# Fitting a minibinder to a DUF460 protein

The binder covers an exposed strand, a neighbouring helix and the loop between them on the target, a DUF460 domain-containing protein from Candidatus Woesearchaeota. All structures and binding effects here are computed, not measured.

Target: MIFHIDMSNNYKQKNYTAIALVSVDSNNKKDNQLKKGIVLTDPLRNQLMKKYTDVQLHAGLISILLEDLIPFKRAIICPDIKPIEKVFSCICSLHPELVFGHLKSLSELREELGNNKYKSEADAFARRINRNFKKMKNIHRKKSFYDLVIIINSNKSLYYDCFFKKLEKLRRFIESNR

Starting binder, 76 residues: MVERLERFLRQFDPEVRVEPEQPGIYLVRLAPDATPEQAERAARELEANRDRLGLDNVAVLIKIGGSLLFARYRPR

In silico complex, binder last:
């Protein structure tokens, strides 16, 4: 199975970052397409940026999206957070169960297709998350949308402990490589 | 390990460069014109020689343009 991953709002824009994951397989029909999202919001996002890099935050959020989808053939990731190789390395270090696979940047896919204007389904879903999130005062009421989107907005969020453990693992790896 | 991997991989790509990335994880930079098939071959040749090269619990990130092929060699 192939996954496209894209983001809306980097870690310095507005008060939240949204990341979308959409399954793509040329051999499968779209009626079984998987869609997942994750949102990290202020003030927690800004607090985390004081201790962790945008590479680490990005890899940690993508890791949460991928965790129940391993193994996979290929993940295509928009290179909005650079260097993309560091994001890829962090994802691989967080998932010792990954034995073999491909991590590809969206820019590389565009070159392979000869289509500089190729637009991933994940980009469309990330923008949809963005539009719906802005309009909501009470996130819990949109059940069908929130079955697809994880929200991390405080240290009491369901996925906060999982996310924090991933970030600490990445921080310790950098310190031991000095 | 870096020198060991570079020496072995130069049989297949004379321009290969290997860098440490994280503990037990190595970035393998093939020649700019390398193909995905060459990267897959490199990963397979490392697997076939894993005992000689001492690759237990080693992972490689083989760079192909803006993409990576990753392989991890678990103990048998």
């Amino acid at each position: 199975m192939i996954f496209h991953i894209d983001m809306s709002n980097n870690y310095k824009q507005k008060n939240y970052t949204a990341i979308a994951l959409v399954s793509v397989d040329s051999n499968n029909k779209k009626d079984n397409q998987l869609k997942k999202g994750i949102v990290l919001t202020d003030p927690l996002r800004n607090q985390l940026m004081k201790k962790y890099t945008d590479v680490q935050l990005h890899a940690g959020l993508i890791s949460i999206l991928l965790e129940d989808l391993i193994p996979f053939k290929r993940a295509i990731i928009c290179p909005d957070i650079k260097p993309i190789e560091k994001v890829f390395s962090c994802i691989c270090s967080l998932h010792p169960e990954l034995v073999f696979g491909h991590l590809k940047s969206l820019s590389e896919l565009r070159e392979e297709l000869g289509n500089n204007k190729y637009k991933s389904e994940a980009d469309a879903f990330a923008r949809r998350i963005n539009r719906n999130f802005k309009k909501m005062k009470n996130i819990h009421r949109k059940k069908s949308f929130y079955d697809l989107v994880i929200i991390i907005n405080s240290n009491k969020s369901l996925y906060y402990d999982c996310f924090f453990k991933k970030l600490e693992k990445l921080r310790r790896f950098i310190e031991s490589n000095r | 390990m870096v020198e060991r991997l570079e020496r072995f991989l130069r049989q297949f790509d004379p321009e290969v460069r290997v860098e440490p990335e994280q503990p037990g994880i190595y970035l393998v930079r093939l020649a700019p014109d390398a193909t995905p098939e060459q990267a897959e071959r490199a990963a397979r040749e490392l697997e076939a020689n894993r005992d000689r090269l001492g690759l237990d619990n080693v992972a490689v990130l083989i760079k192909i343009g803006g993409s990576l092929l990753f392989a991890r060699y678990r103990p048998r």

Each mutant is built on the incumbent, the best design so far, and compared with it. Residues are the binder's unless marked as the target's.

## 1. Q22S+S67E+L68I

Is Q22S+S67E+L68I a poorer binder than the incumbent?

Prediction: Yes, a poorer binder. Originally, Q22 hydrogen-bonds to target S89 and S93, while S67 and L68, on the fourth strand, touch target K104 and F88 respectively. The mutant has no reliable pose, so the cause stays open.

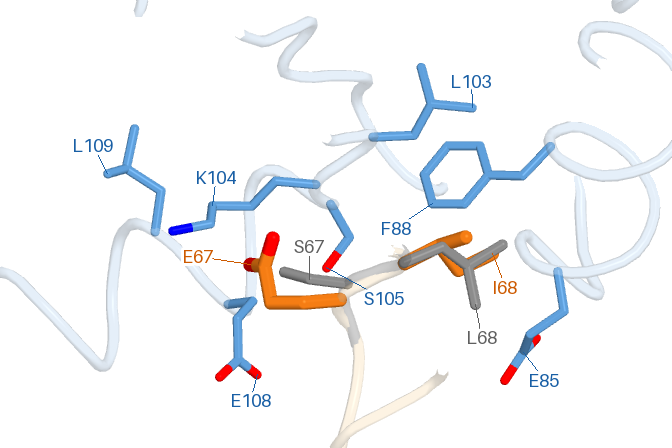
S67E and L68I overlaid on the earlier pose near target F88 and K104, with old side chains gray, new ones orange and target residues blue. Only one of the repeated predictions is pictured each time, with dashes for its possible hydrogen bonds; the text follows the consensus of the predictions, so the two can differ.

## 2. E21N+P23I+I25N

Could E21N+P23I+I25N boost binding?

Prediction: No, it likely reduces binding. No dependable pose emerges. Giving up E21's salt bridge to target K86 or I25's packing on target S93 may contribute, as may replacing the rigid loop proline beside target N177.

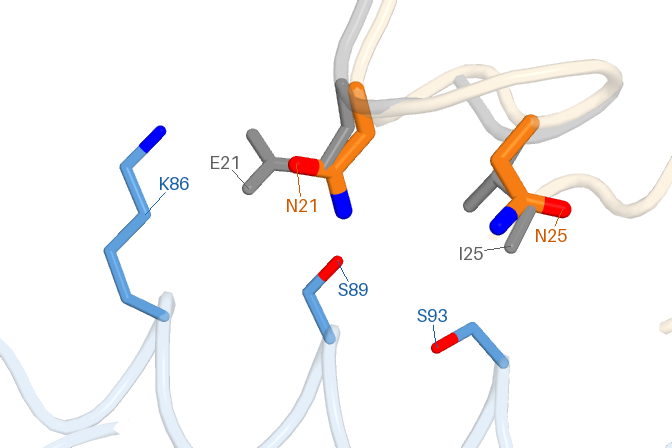
I25N and E21N overlaid on the earlier pose near target K86, S89 and S93.

## 3. A71E

How does A71E affect the bound state?

Prediction: It is roughly unaltered. The fourth-strand alanine only grazes target V99 and F100, so there may be little to lose. The mutant's pose is uncertain, however, and the incumbent stays.

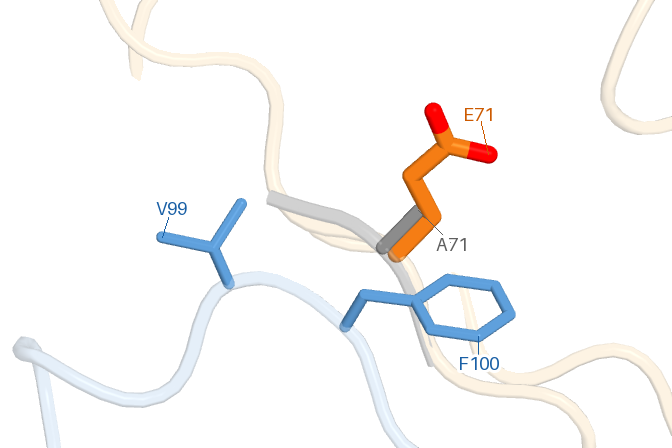
A71E beside target V99 and F100.

## 4. Q22L+A71W

Does Q22L+A71W strengthen, weaken or preserve binding?

Prediction: Strengthens, by this estimate. On the first strand, L22 trades hydrogen bonds for packing against target S89, C90, F173 and I174. W71 rests on target F100. Both plausibly bury more nonpolar surface, and the pair is carried forward.

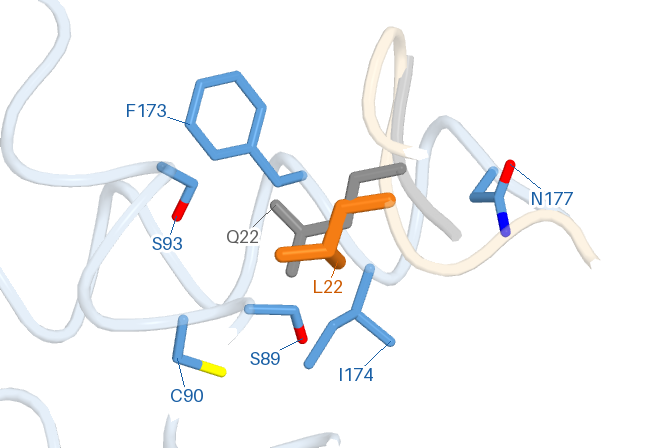
Q22L among target S89, C90, F173 and I174.

## 5. E21I+L68F+L69M

True or false: E21I+L68F+L69M makes a weaker binder.

Prediction: False, it becomes much stronger. I21 gives up the salt bridge but lies along target E85, K86 and S89. F68 adds target I84 to leucine's contacts with target E85 and F88, while M69 merely brushes target F100. Broader helix coverage may explain the gain. All three are kept.

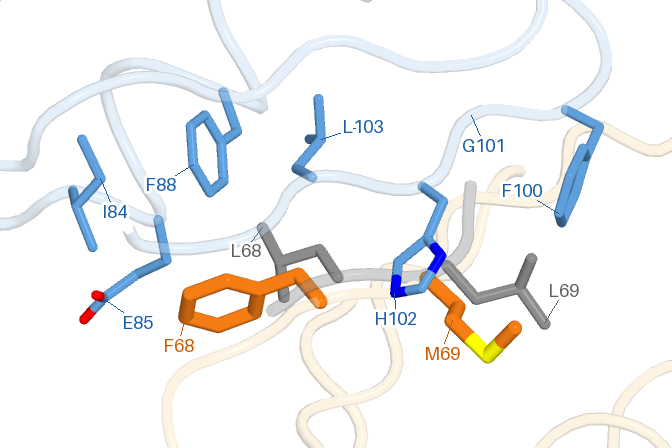
L68F and L69M near target I84, F88 and F100.

## 6. F68I+W71R

Does F68I+W71R bind less well than the incumbent?

Prediction: Yes, less well. I68 keeps its backbone bond to target L103 but no longer reaches target I84. R71 still touches target F100. Losing either aromatic side chain could be responsible.

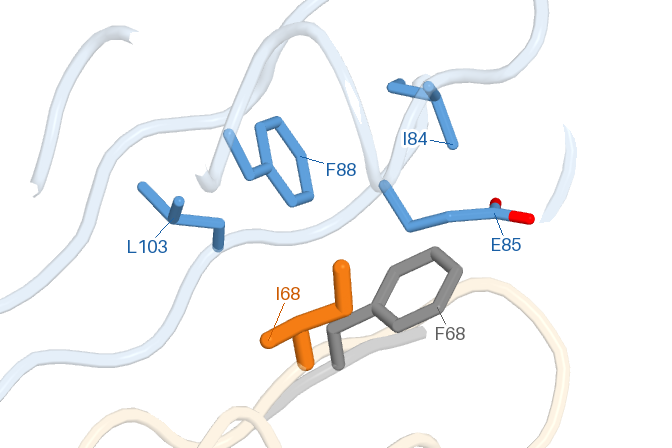
F68I beside target I84, E85 and F88.

## 7. L61F+R72E

Could L61F+R72E improve binding?

Prediction: No, binding likely falls sharply. In the incumbent, third-strand L61 touches target E85, and R72 hydrogen-bonds to the backbone of target C92, H95, P96 and L98. The mutant lacks a convincing pose, and the two effects cannot be separated here.

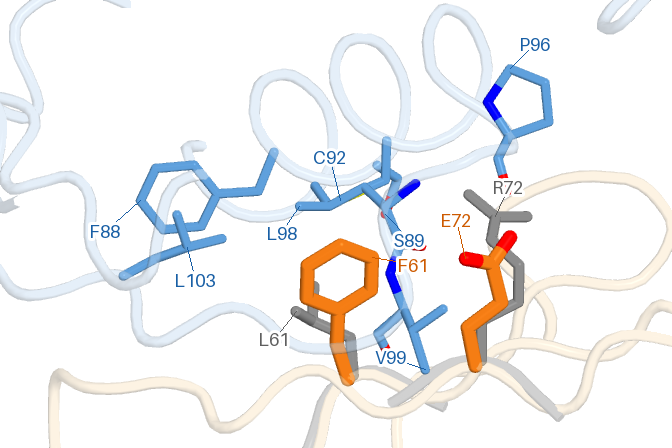
R72E and L61F overlaid on the earlier pose near target F88, C92 and P96.

## 8. L27F+L61I+G65L+F68M

What does L27F+L61I+G65L+F68M do to the bound state?

Prediction: It is greatly destabilised. Positions 27, 61 and 68 lie near target E85, and loop residue G65 skims target E108. Reshaping them together may spoil the fit, but no trustworthy pose shows how.

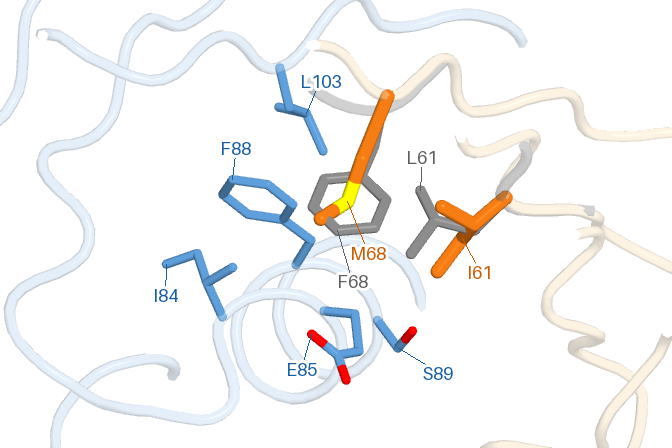
F68M and L61I overlaid on the earlier pose near target I84, E85 and F88.

## 9. W71R

What is the best estimate for binding after W71R?

Prediction: It weakens greatly. Tryptophan's packing on target F100 seems valuable in this background, since no firm pose survives. The contacts do not explain why the same mutation fares less badly alongside F68I.

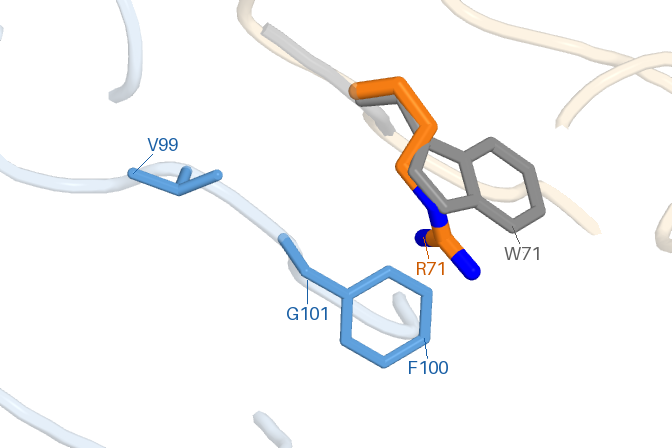
W71R overlaid on the earlier pose near target V99 and F100.

## 10. I64F

True or false: I64F weakens binding.

Prediction: False; binding barely shifts. Third-strand I64 has no lasting contact, whereas phenylalanine reaches target H102. An added contact need not bring a gain, and the incumbent stays.

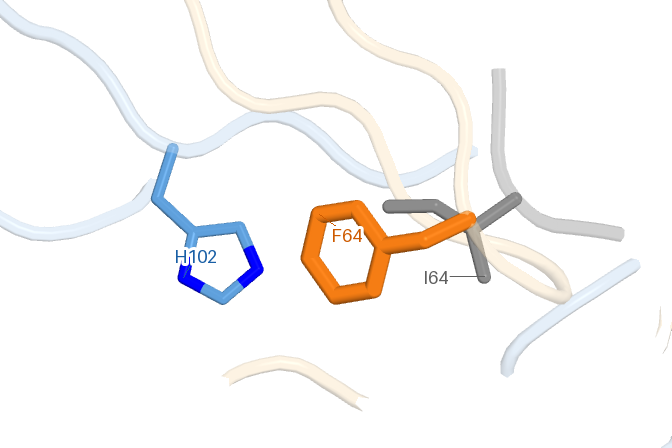
I64F beside target H102.

## 11. R72E

Is R72E a poorer binder than the incumbent?

Prediction: Yes, far poorer, with no credible pose. Arginine can donate hydrogen bonds to the backbone carbonyls where the target helix ends, around target C92 to L98. Glutamate is shorter and would face those oxygens with a negative charge, which probably explains the loss.

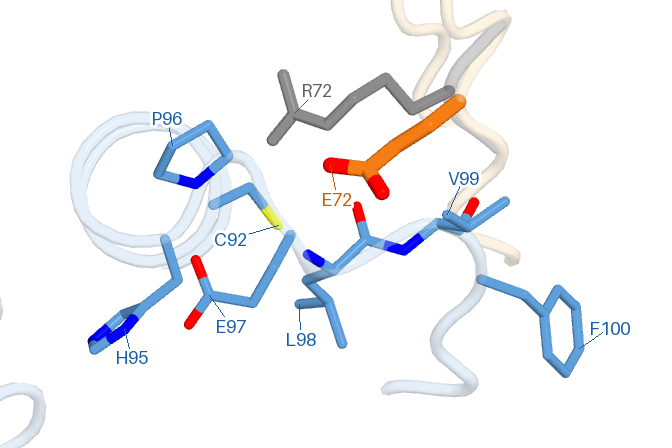
R72E overlaid on the earlier pose near target C92, H95, P96 and L98.

## 12. G65H+F70S

Could G65H+F70S tighten binding?

Prediction: No, it likely loosens it greatly. F70 packs against target C92 and L98, a nonpolar patch that small, polar serine would cover poorly. Histidine might also strain the loop near target E108. With the pose unresolved, neither explanation is confirmed.

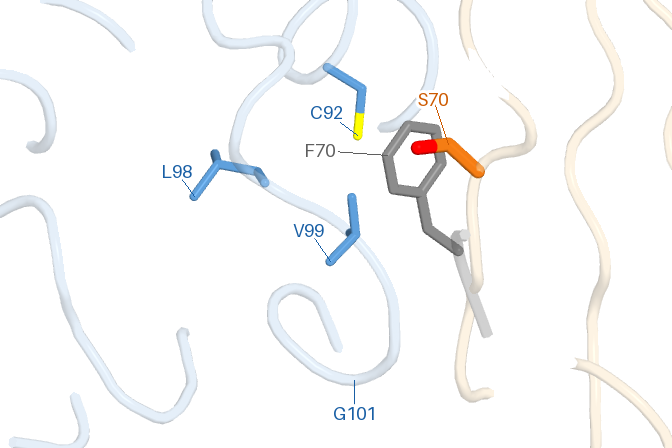
F70S near target C92, L98 and G101.

## 13. I21M

How does the bound state respond to I21M?

Prediction: It is stabilised. Methionine touches the same target residues, E85, K86 and S89, while I25 gains contact with target C92 and L27 with target E85. The flexible side chain may let the sheet settle closer. M21 is carried forward.

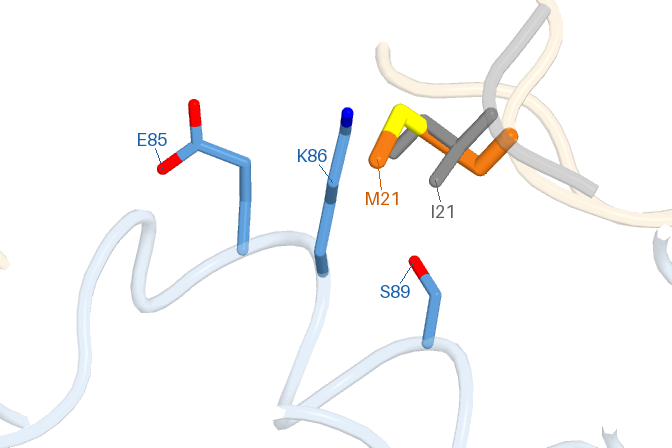
I21M against target E85, K86 and S89.

## 14. L22F+S67L

Does L22F+S67L strengthen, weaken or preserve binding?

Prediction: Weakens, by this estimate. F22 adds target S93, L170 and F173 to its contacts, and L67 adds target H102. Yet L61 leaves target E85, and G66 loses a hydrogen bond to target S105. The extra packing does not account for the decline, and the incumbent stays.

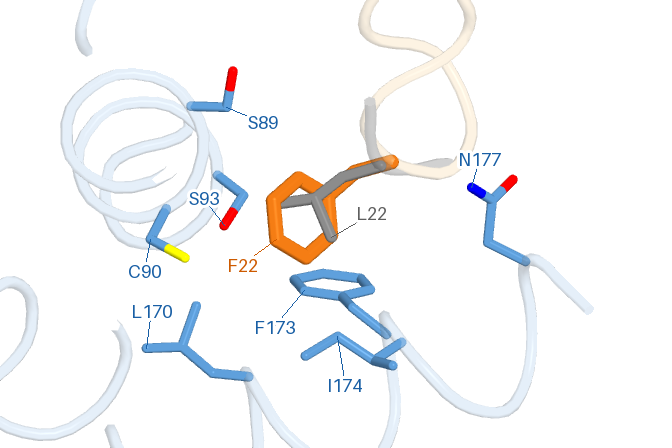
L22F among target S93, L170, F173 and I174.

## 15. R29G+F68M+F70M

True or false: R29G+F68M+F70M makes a weaker binder.

Prediction: True, it becomes weaker. Second-strand R29 loses its salt bridge to target E85, although K63 forms one. M68 misses target I84, as I68 does, while M70 retains phenylalanine's contacts. The changes at 29 and 68 are plausible causes, but neither is isolated.

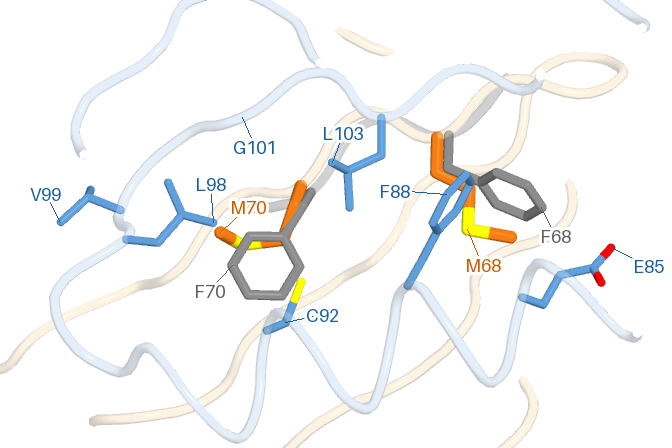
F70M and F68M near target F88, C92 and L98.

## 16. L22G+S67E+F70L+W71R

Does L22G+S67E+F70L+W71R bind less well than the incumbent?

Prediction: No, it binds better. E67 goes beyond serine's packing to form salt bridges with target R74 and K104 and a hydrogen bond with target H102, despite nearby target E112. G22 gives up its packing, while I25 reaches target F173. L70 still covers target C92 and L98, and R71 touches target F100.

The charge pairing may drive the gain, but S67E also appears in losing mutant 1, and W71R is harmful alone, so context evidently matters. All four are kept.

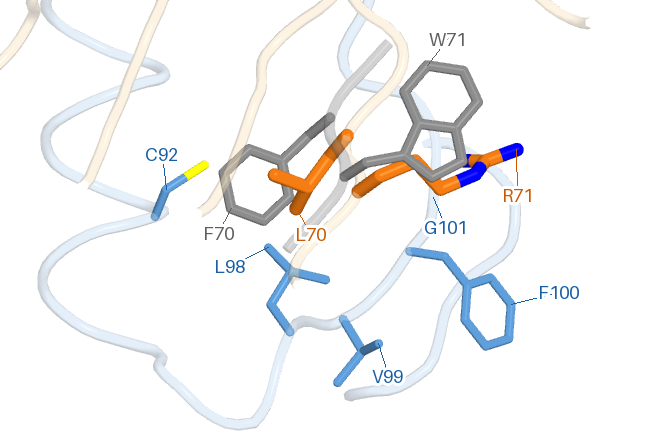
F70L and W71R beside target C92, L98 and F100.

## 17. G66Y

Could G66Y enhance binding?

Prediction: No, it likely reduces binding steeply. Tyrosine touches target E108 and hydrogen-bonds to target E111, but glycine's backbone bonds to target S105 and E108 disappear. This loop probably needs glycine's small size and backbone freedom.

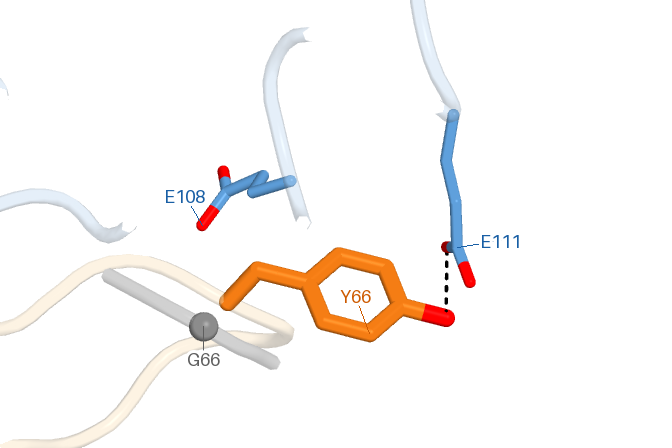
G66Y near target E108 and E111.

## 18. L61K+E67L+R72D+R74Q

What does L61K+E67L+R72D+R74Q do to the bound state?

Prediction: It is severely destabilised, and no clear pose remains. Lysine puts a charge where L61 packs on target F88, S89 and C92. Leucine cannot form E67's salt bridges, aspartate echoes the damaging R72E, and R74Q alters a contact with target P96. Any of these could contribute.

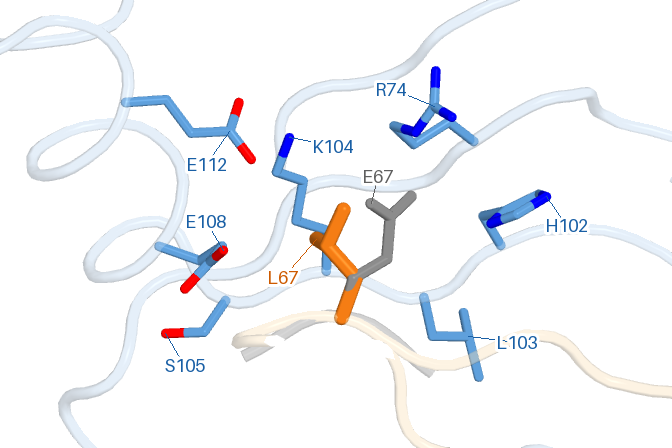
E67L overlaid on the earlier pose near target R74, H102 and K104.

## The resulting design

Mutant 16 is the best overall, with a confidently modelled interface and far better predicted binding than the start. It carries E21M+Q22G+S67E+L68F+L69M+F70L+A71R.

Final binder: MVERLERFLRQFDPEVRVEPMGPGIYLVRLAPDATPEQAERAARELEANRDRLGLDNVAVLIKIGGEFMLRRYRPR

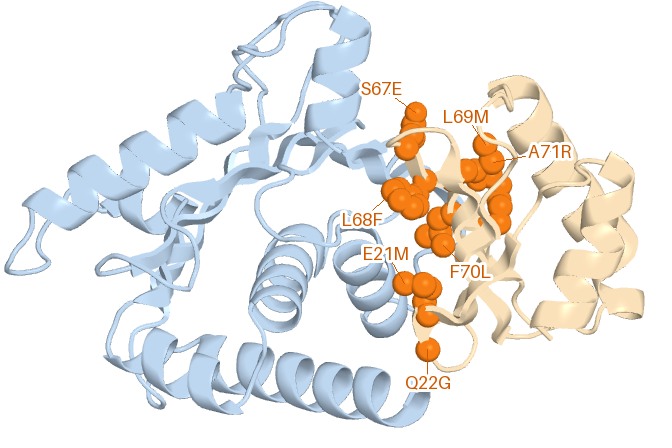
The final complex, with the target pale blue, the binder pale orange and side chains that differ from the start as orange spheres.

## What this target wants

The predictions favor a binder that pairs backbones with the target strand, linking positions 66, 68, 70 and 72 to target S105, L103, G101 and V99. Single mutations most clearly support glycine at 66, arginine at 72 and methionine over isoleucine at 21.

Combined mutations suggest nonpolar cover for the target helix: phenylalanine at 68, leucine or phenylalanine at 70, leucine at 61 and isoleucine at 25. They also suggest glutamate at 67, facing target R74 and K104. The preferences at 22 and 71 appear to depend on the rest of the design.

The predictions argue against an acid at 72, a bulky residue at 66 and, less certainly, polar residues at 61 or 70. Extra contacts alone do not reliably improve predicted binding.